# Mutations at the interface of a minibinder and a DUF4440 protein

The target is a DUF4440 domain-containing protein from Bacteroidota.

Target sequence: MKKLIVVFLTSLFFFSSCKTGKETRMNQWKEEIRETEQTFAEMARKEGIPKAFLTYADDNAVILRNKQLIKWKQAIQDFYSRQITPKEQVSLTWKPDFVDVSSSGDLGYTYGSYQYTVTDSLGNTKTSEGIFHTVWKRQSDGSWRFVWD

Starting minibinder sequence: INAQDDELRLRIEILADRVEEKARERAASGEDPERAERMLREARDAMRRYERGEMSGDDALRALYRVLDQ

Nothing here has been measured in an assay: all structures and effects on binding are computed predictions.

## The binder's N-terminus and helices 1 and 3

Round 1 introduces I1R and D5E. In the starting binder, Ile1 of the N-terminal loop grazes target Ile131, and Asp5 of helix 1 hydrogen-bonds to the backbone of target Asn66. The pair is predicted to strengthen binding and becomes the working design. Arg1 forms salt bridges with target Glu37 and Asp149, lies against Phe53, Trp94, Tyr114 and Phe132, and hydrogen-bonds to Thr134, while binder Glu5 merely rests on Asn66. Arginine's long stem and charged tip plausibly suit this aromatic, acidic site, although neither mutation is tested alone.

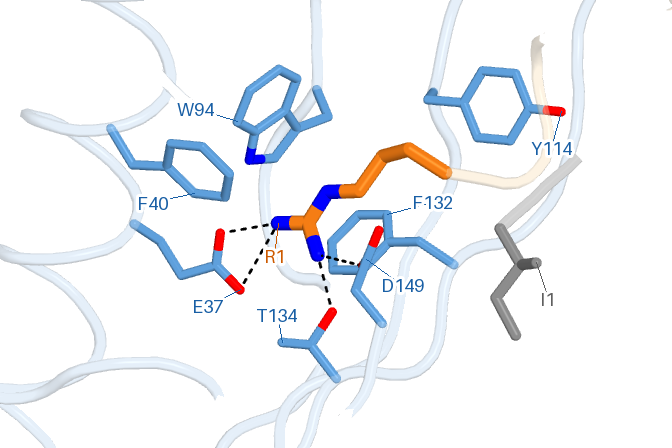
I1R, with the old side chain in gray, the new one in orange and target residues including Glu37, Trp94, Phe132 and Asp149 in blue. In every panel, a dashed line is a polar contact in that particular model; the description keeps to bonds found in a majority of the models.

Round 2 combines D6R, E7K, R18L and E21L along helix 1. Binder Asp6 hydrogen-bonds to target Ser128, Glu7 touches target Tyr116, Arg18 touches target Leu122, and Glu21 skims target Leu122 and Asn124. The variant ranks far worse and is discarded. It cannot be placed reliably on the target, so its contacts are unknown; reversing two neighboring charges at the interface is one possible cause.

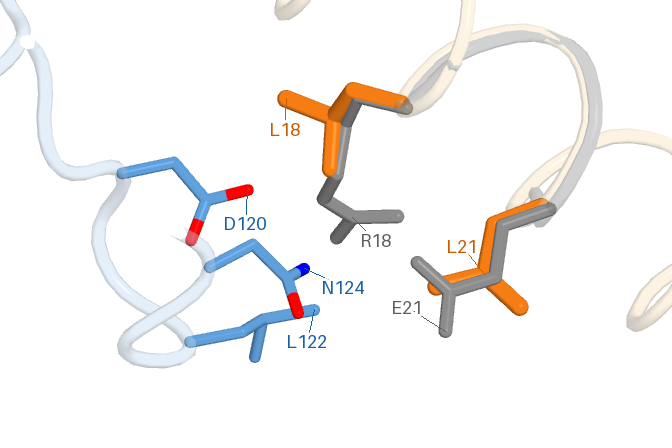
R18L and E21L, laid onto the earlier design's pose, near target Asp120, Leu122 and Asn124.

Round 3 tests A3S and Y65Q. Binder Ala3 sits against target Tyr114, while Tyr65, on helix 3, lies along target Lys87 and Glu88 and hydrogen-bonds to both. The mutations are expected to reduce affinity sharply and are not kept. Ser3 only brushes the target, and Gln65 holds no lasting contact. The loss of the ring that covered this target loop may contribute, as may added polarity beside Tyr114.

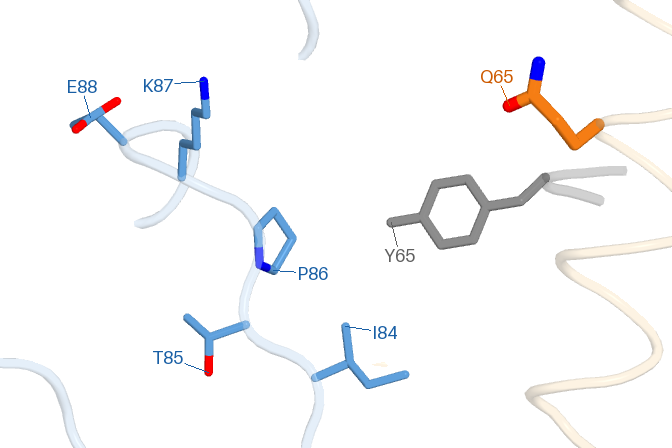
Y65Q beside the target stretch from Ile84 to Glu88.

## Helix 1 and the target's aromatic strands

Round 4 makes A3L and D6I, replacing the binder alanine on target Tyr114 and the aspartate bonded to target Ser128. This variant outperforms the working design in silico and replaces it. Leu3 reaches target Arg65, Leu92, Tyr114 and Tyr116 and adds a backbone hydrogen bond to Tyr114, while Ile6 meets both tyrosines. Covering these rings with nonpolar side chains appears to be worth more than the lost bond to Ser128.

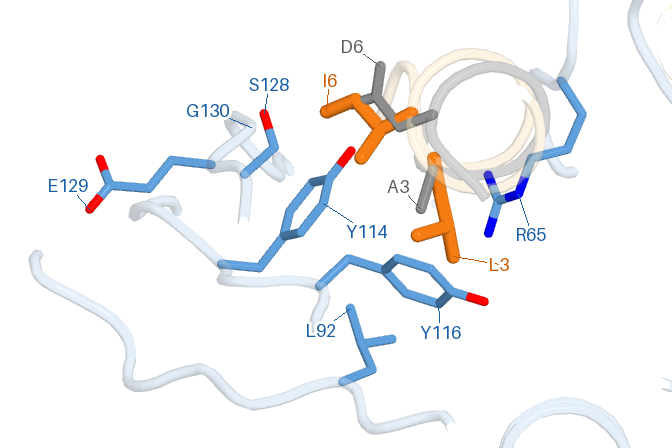
A3L and D6I among target Arg65, Leu92, Tyr114, Tyr116 and Ser128.

Round 5 brings in N2F and L10W. Binder Asn2 hydrogen-bonds to target Tyr114, and Leu10 lies across target Tyr116 and Lys126 to Ser128. Binding is predicted to weaken greatly, and the pair is dropped. No trustworthy bound arrangement emerges. Tryptophan may be too large to fit between helix and strands, though the change at position 2 could also be responsible.

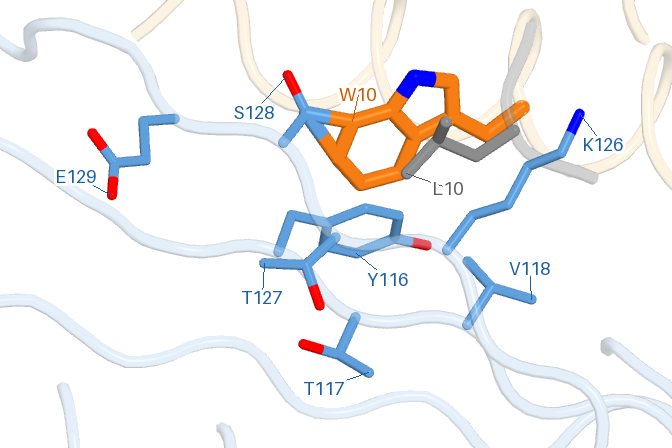
L10W with target Tyr116, Val118 and Lys126 to Glu129.

Round 6 pairs E7L with R62S, at binder positions that touch target Tyr116 and Ile84, respectively. The variant underperforms badly in silico, leaving the working design as it is. Its placement on the target is too uncertain for contacts to explain the result or to single out either mutation.

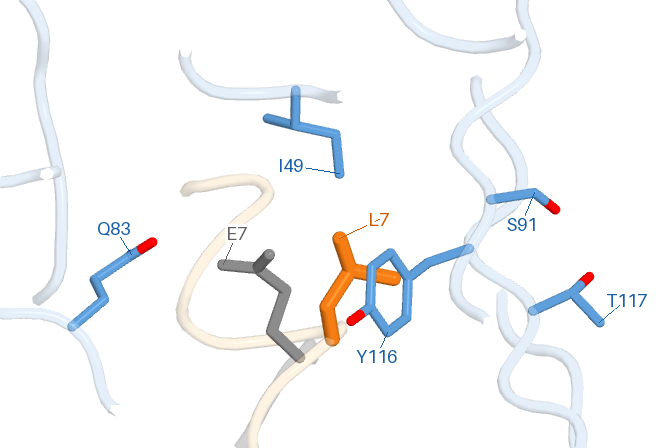
E7L, laid onto the earlier design's pose, with target Ile49, Gln83, Ser91 and Tyr116.

Round 7 tries R1M and D58L. Binder Arg1 now touches target Phe53, Tyr114 and Phe132 and pairs with Asp149, though it lies near the like charge of target Arg65. Binder Asp58 rests on target Ile84. The variant ranks worse and is set aside. Met1 retains Tyr114 and Phe132 but not Phe53 or the salt bridge, Leu58 finds no stable partner, and binder Arg11 loses its hold on target Ile84 and Pro86. The cost could arise at either site.

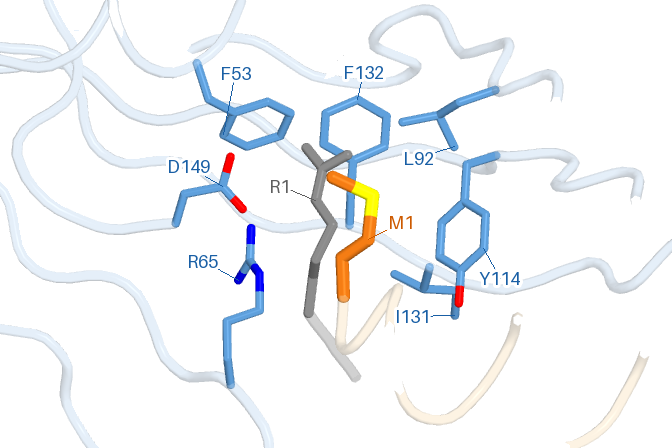
R1M amid target Phe53, Arg65, Tyr114, Phe132 and Asp149.

## The middle of helix 1 and the target hairpin

Round 8 applies L10A, I14V and L68D. Binder Leu10 spans target Tyr116 and Lys126 to Ser128, Ile14 covers target Val118 to Asp120 and Lys126, and Leu68 has no persistent contact. The set is expected to enhance affinity and is carried forward. Ala10 still meets Tyr116 and Lys126, Val14 gives up target Thr119 but gains Asn124 and Thr125, and Asp68 stays unengaged. Salt bridges appear from binder Glu13 to target Lys126 and from binder Arg18 to target Asp120. Smaller side chains may let the helix settle more snugly against the hairpin.

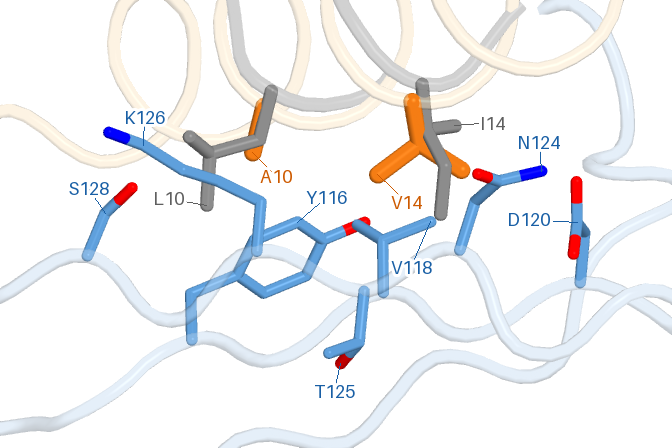
I14V and L10A facing target Tyr116, Val118, Asp120, Asn124 and Lys126.

Round 9 comprises R1M, I6D and A10L. Binder Arg1 occupies the aromatic site by target Asp149, Ile6 touches target Tyr114, and Ala10 touches target Tyr116 and Lys126. The combination is predicted to weaken binding and is not adopted. Leu10 contacts more of the strands, but Met1 lacks the salt bridge, Asp6 disengages, and binder Leu3 loses Tyr114. A looser grip around that tyrosine probably outweighs any gain from leucine.

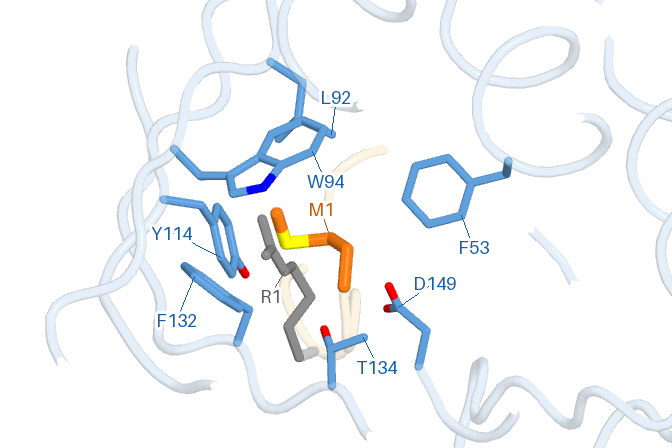
R1M, with the old binder laid onto the new pose, near target Phe53, Tyr114, Phe132 and Asp149.

Round 10 introduces V14Y, D17H and D58Y. Binder Val14 nestles among target Val118, Asp120 and Asn124 to Lys126, Asp17 just reaches target Asn124, and Asp58 contacts target Ile84. The result ranks far worse and is abandoned. Tyr14 touches target Glu88 but loses Asn124 to Lys126, His17 makes no durable contact, and Tyr58 hydrogen-bonds to target Gln83. A large ring at position 14 may push the hairpin away, since binder Ala10, Arg11 and Arg18 also lose contacts there.

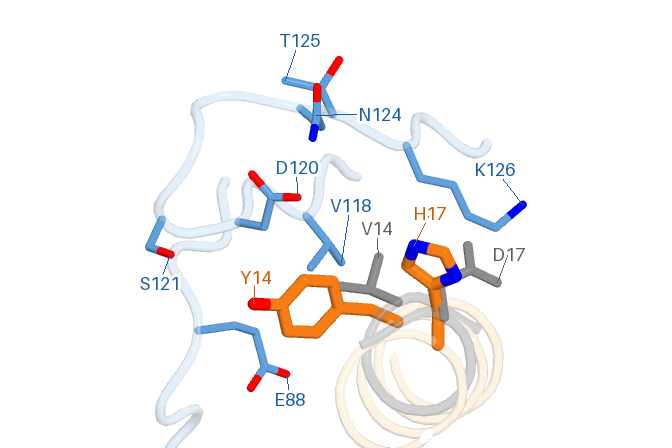
V14Y and D17H with target Glu88, Val118, Asp120, Asn124 and Lys126.

Round 11 examines D17Y and R18K. Binder Asp17 grazes target Asn124, whereas Arg18 forms a salt bridge with target Asp120, hydrogen-bonds to Ser121 and leans on Leu122. Predicted binding is essentially unchanged, and the working design stays. Tyr17 lies against Asn124, and Lys18 keeps only Leu122. Either the new contact offsets the losses, or arginine's polar bonds contribute little.

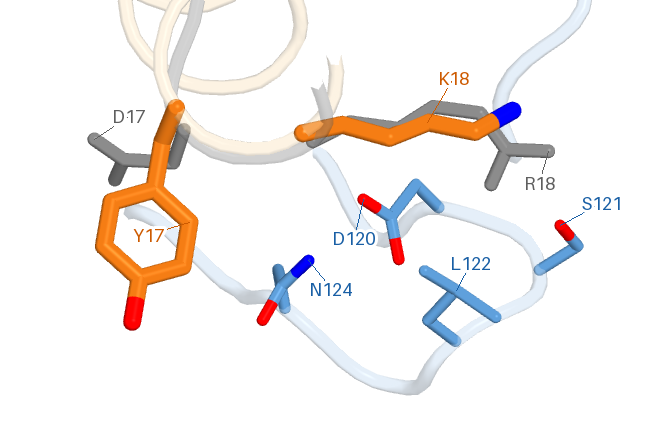
R18K and D17Y beside target Asp120, Ser121, Leu122 and Asn124.

## The target loops at Asn66 and Gln83 and the site near Asp149

Round 12 joins Q4G, L8N, D17K and D58Q. Binder Gln4 touches target Arg65 and Phe79, Leu8 has no regular partner, Asp17 skims target Asn124, and Asp58 rests on target Ile84. The variant ranks better and becomes the working design. Gln58 hydrogen-bonds to target Gln83 and the backbone of Ile84, Lys17 lies against Asn124, and binder Glu5 gains a backbone hydrogen bond to target Asn66. Gly4 and Asn8 scarcely meet the target. Glutamine's reach and amide group may suit the loop, and glycine may make room near Asn66, but the contributions cannot be separated.

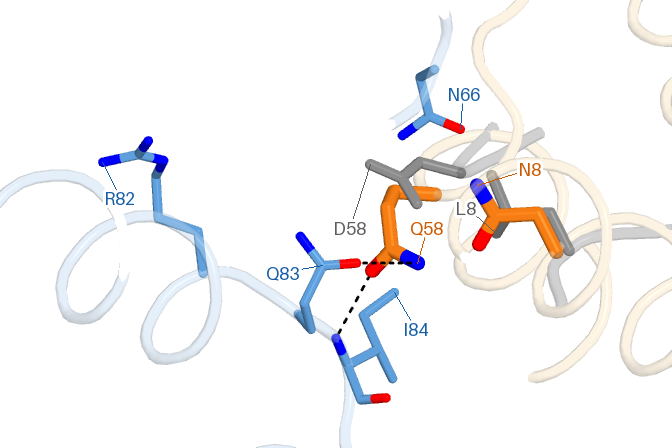
D58Q and L8N with target Asn66, Arg82, Gln83 and Ile84.

Round 13 tests R1E and D69S. Binder Arg1 sits among the target's aromatic rings, paired with Asp149 and close to Arg65, while binder Asp69 forms a salt bridge with target Lys87. The variant performs about equally in silico and is not retained. Neither new residue holds on to the target, but binder Asn2 picks up target Arg65 and the backbone of Asn66. These contacts, with relief of repulsion from Arg65, may compensate. Arg1 thus seems dispensable in this setting despite its extensive contacts.

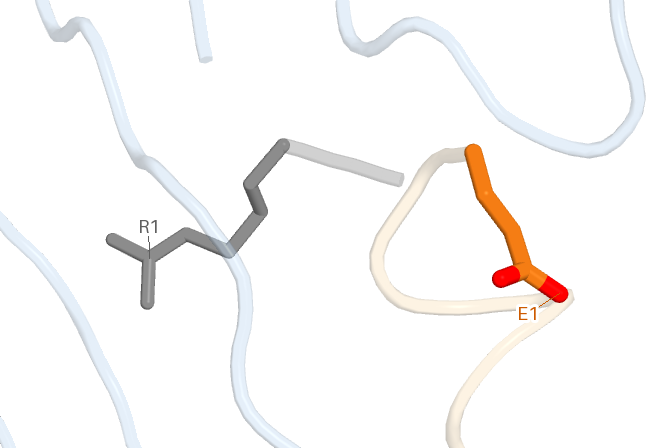
R1E, with the old binder laid onto the new pose and no target residue near enough to be drawn.

Round 14 makes G4L and V14Q. Binder Gly4 lightly contacts target Arg65 and Asn66, and Val14 sits against the target hairpin between Val118 and Lys126. Affinity is expected to fall steeply, so both mutations are dropped. Leu4 meets target Arg65 and Phe79, and binder Glu5 loses its bond to Asn66. Gln14 hydrogen-bonds to the backbone of target Asn124 but gives up Asp120, Thr125 and Lys126. That bond is probably a poor substitute for valine's compact fit, and bulk at position 4 may add to the cost.

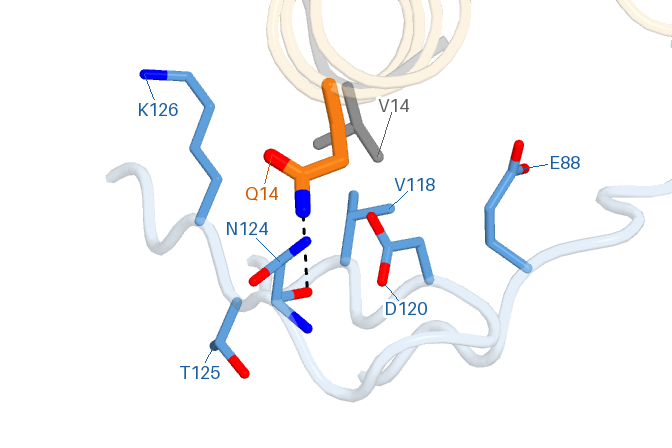
V14Q against target Val118, Asp120 and Asn124 to Lys126.

Round 15 combines R1Q, V14T, K17Y and E21T. Binder Arg1 pairs with target Asp149 and Val14 spans the hairpin, while Lys17 touches target Asn124 and Glu21 hydrogen-bonds to it. The variant underperforms in silico and is set aside. Gln1 hydrogen-bonds to Asp149 and Tyr17 stays on Asn124, but Thr21 disengages and Thr14 keeps only target Val118 and Asp120. Since threonine resembles valine in shape, its polarity may loosen the hairpin contact, though the accompanying mutations leave this uncertain.

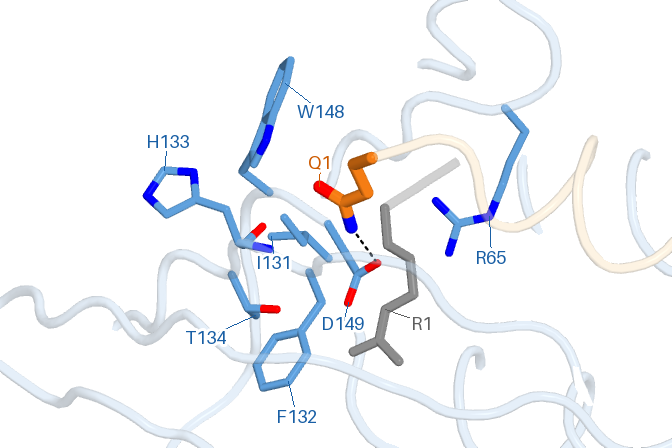
R1Q near target Arg65, Phe132, Thr134 and Asp149.

## Helix 1 between target Glu88 and Lys126

Round 16 introduces E13Q and L15H. Binder Glu13 forms a salt bridge with target Lys126, and Leu15 brushes target Glu88. The pair is predicted to weaken binding and is not kept. His15 hydrogen-bonds to Glu88, but Gln13 hardly reaches Lys126, and binder Arg18 loses its bridge to target Asp120. The new hydrogen bond apparently does not repay the lost charge pairing.

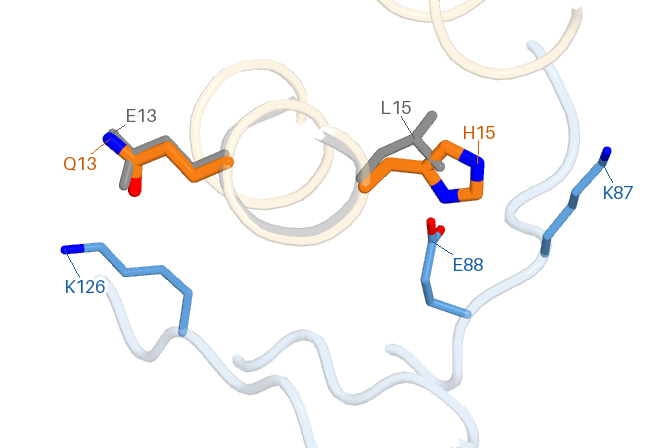
L15H and E13Q with target Lys87, Glu88 and Lys126.

Round 17 makes E13D and L15F, again replacing the binder glutamate paired with target Lys126 and the leucine near target Glu88. It ranks worse, and the working design stands. Asp13 preserves the salt bridge and Phe15 lies against target Lys87 and Glu88, although binder Arg18 again parts from target Asp120. A shorter acid or a ring at position 15 may shift the helix, but the contacts do not clearly explain the result, since round 11 tolerates losing the Asp120 bridge.

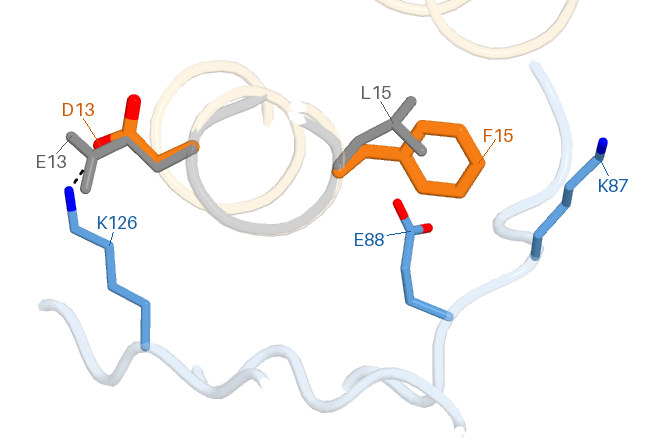
E13D and L15F with target Lys87, Glu88 and Lys126.

## The whole interface

The best design is the one from round 12, which carries I1R, A3L, Q4G, D5E, D6I, L8N, L10A, I14V, D17K, D58Q and L68D. It ranks far better than the start, and its interface is predicted with confidence.

Final sequence: RNLGEIENRARIEVLAKRVEEKARERAASGEDPERAERMLREARDAMRRYERGEMSGQDALRALYRVDDQ

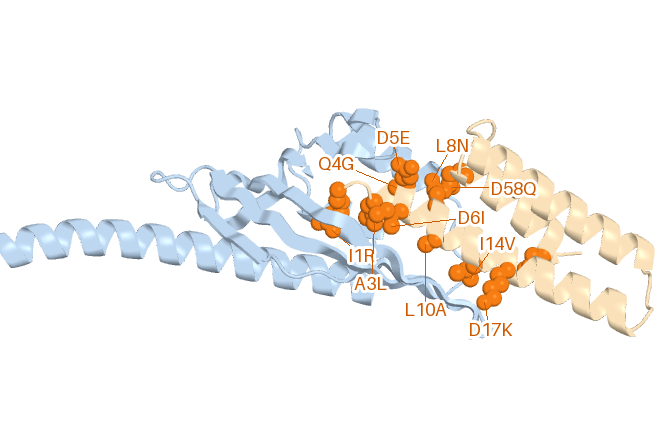
The final complex, with the target in pale blue, the binder in pale orange and side chains that differ from the start as orange spheres.

Because every round changes several residues, preferences at single positions are inferences. The predictions favor a helix 1 with branched nonpolar side chains, Leu3 and Ile6, over target Tyr114, followed by small ones, Ala10 and Val14, against the hairpin from target Tyr116 to Lys126. Polar contacts flank this core: binder Glu13 with target Lys126 and, less critically, binder Arg18 with target Asp120. On helix 3, they favor the amide of Gln58 at target Gln83 and Ile84, and the ring of Tyr65 along target Lys87 and Glu88. Binder Arg1 suits the aromatic site by target Asp149, although a variant with glutamate there ranks about as well.

The predictions disfavor variants with bulk at binder position 10, large or polar side chains at 14, charge at 6, rings at 15, or leucine in place of Gly4. Variants that replace Glu7, Arg62 or Tyr65 also rank far worse. Overall, a close fit along the target's strands appears to matter more to modelled binding than an extra contact from a larger side chain.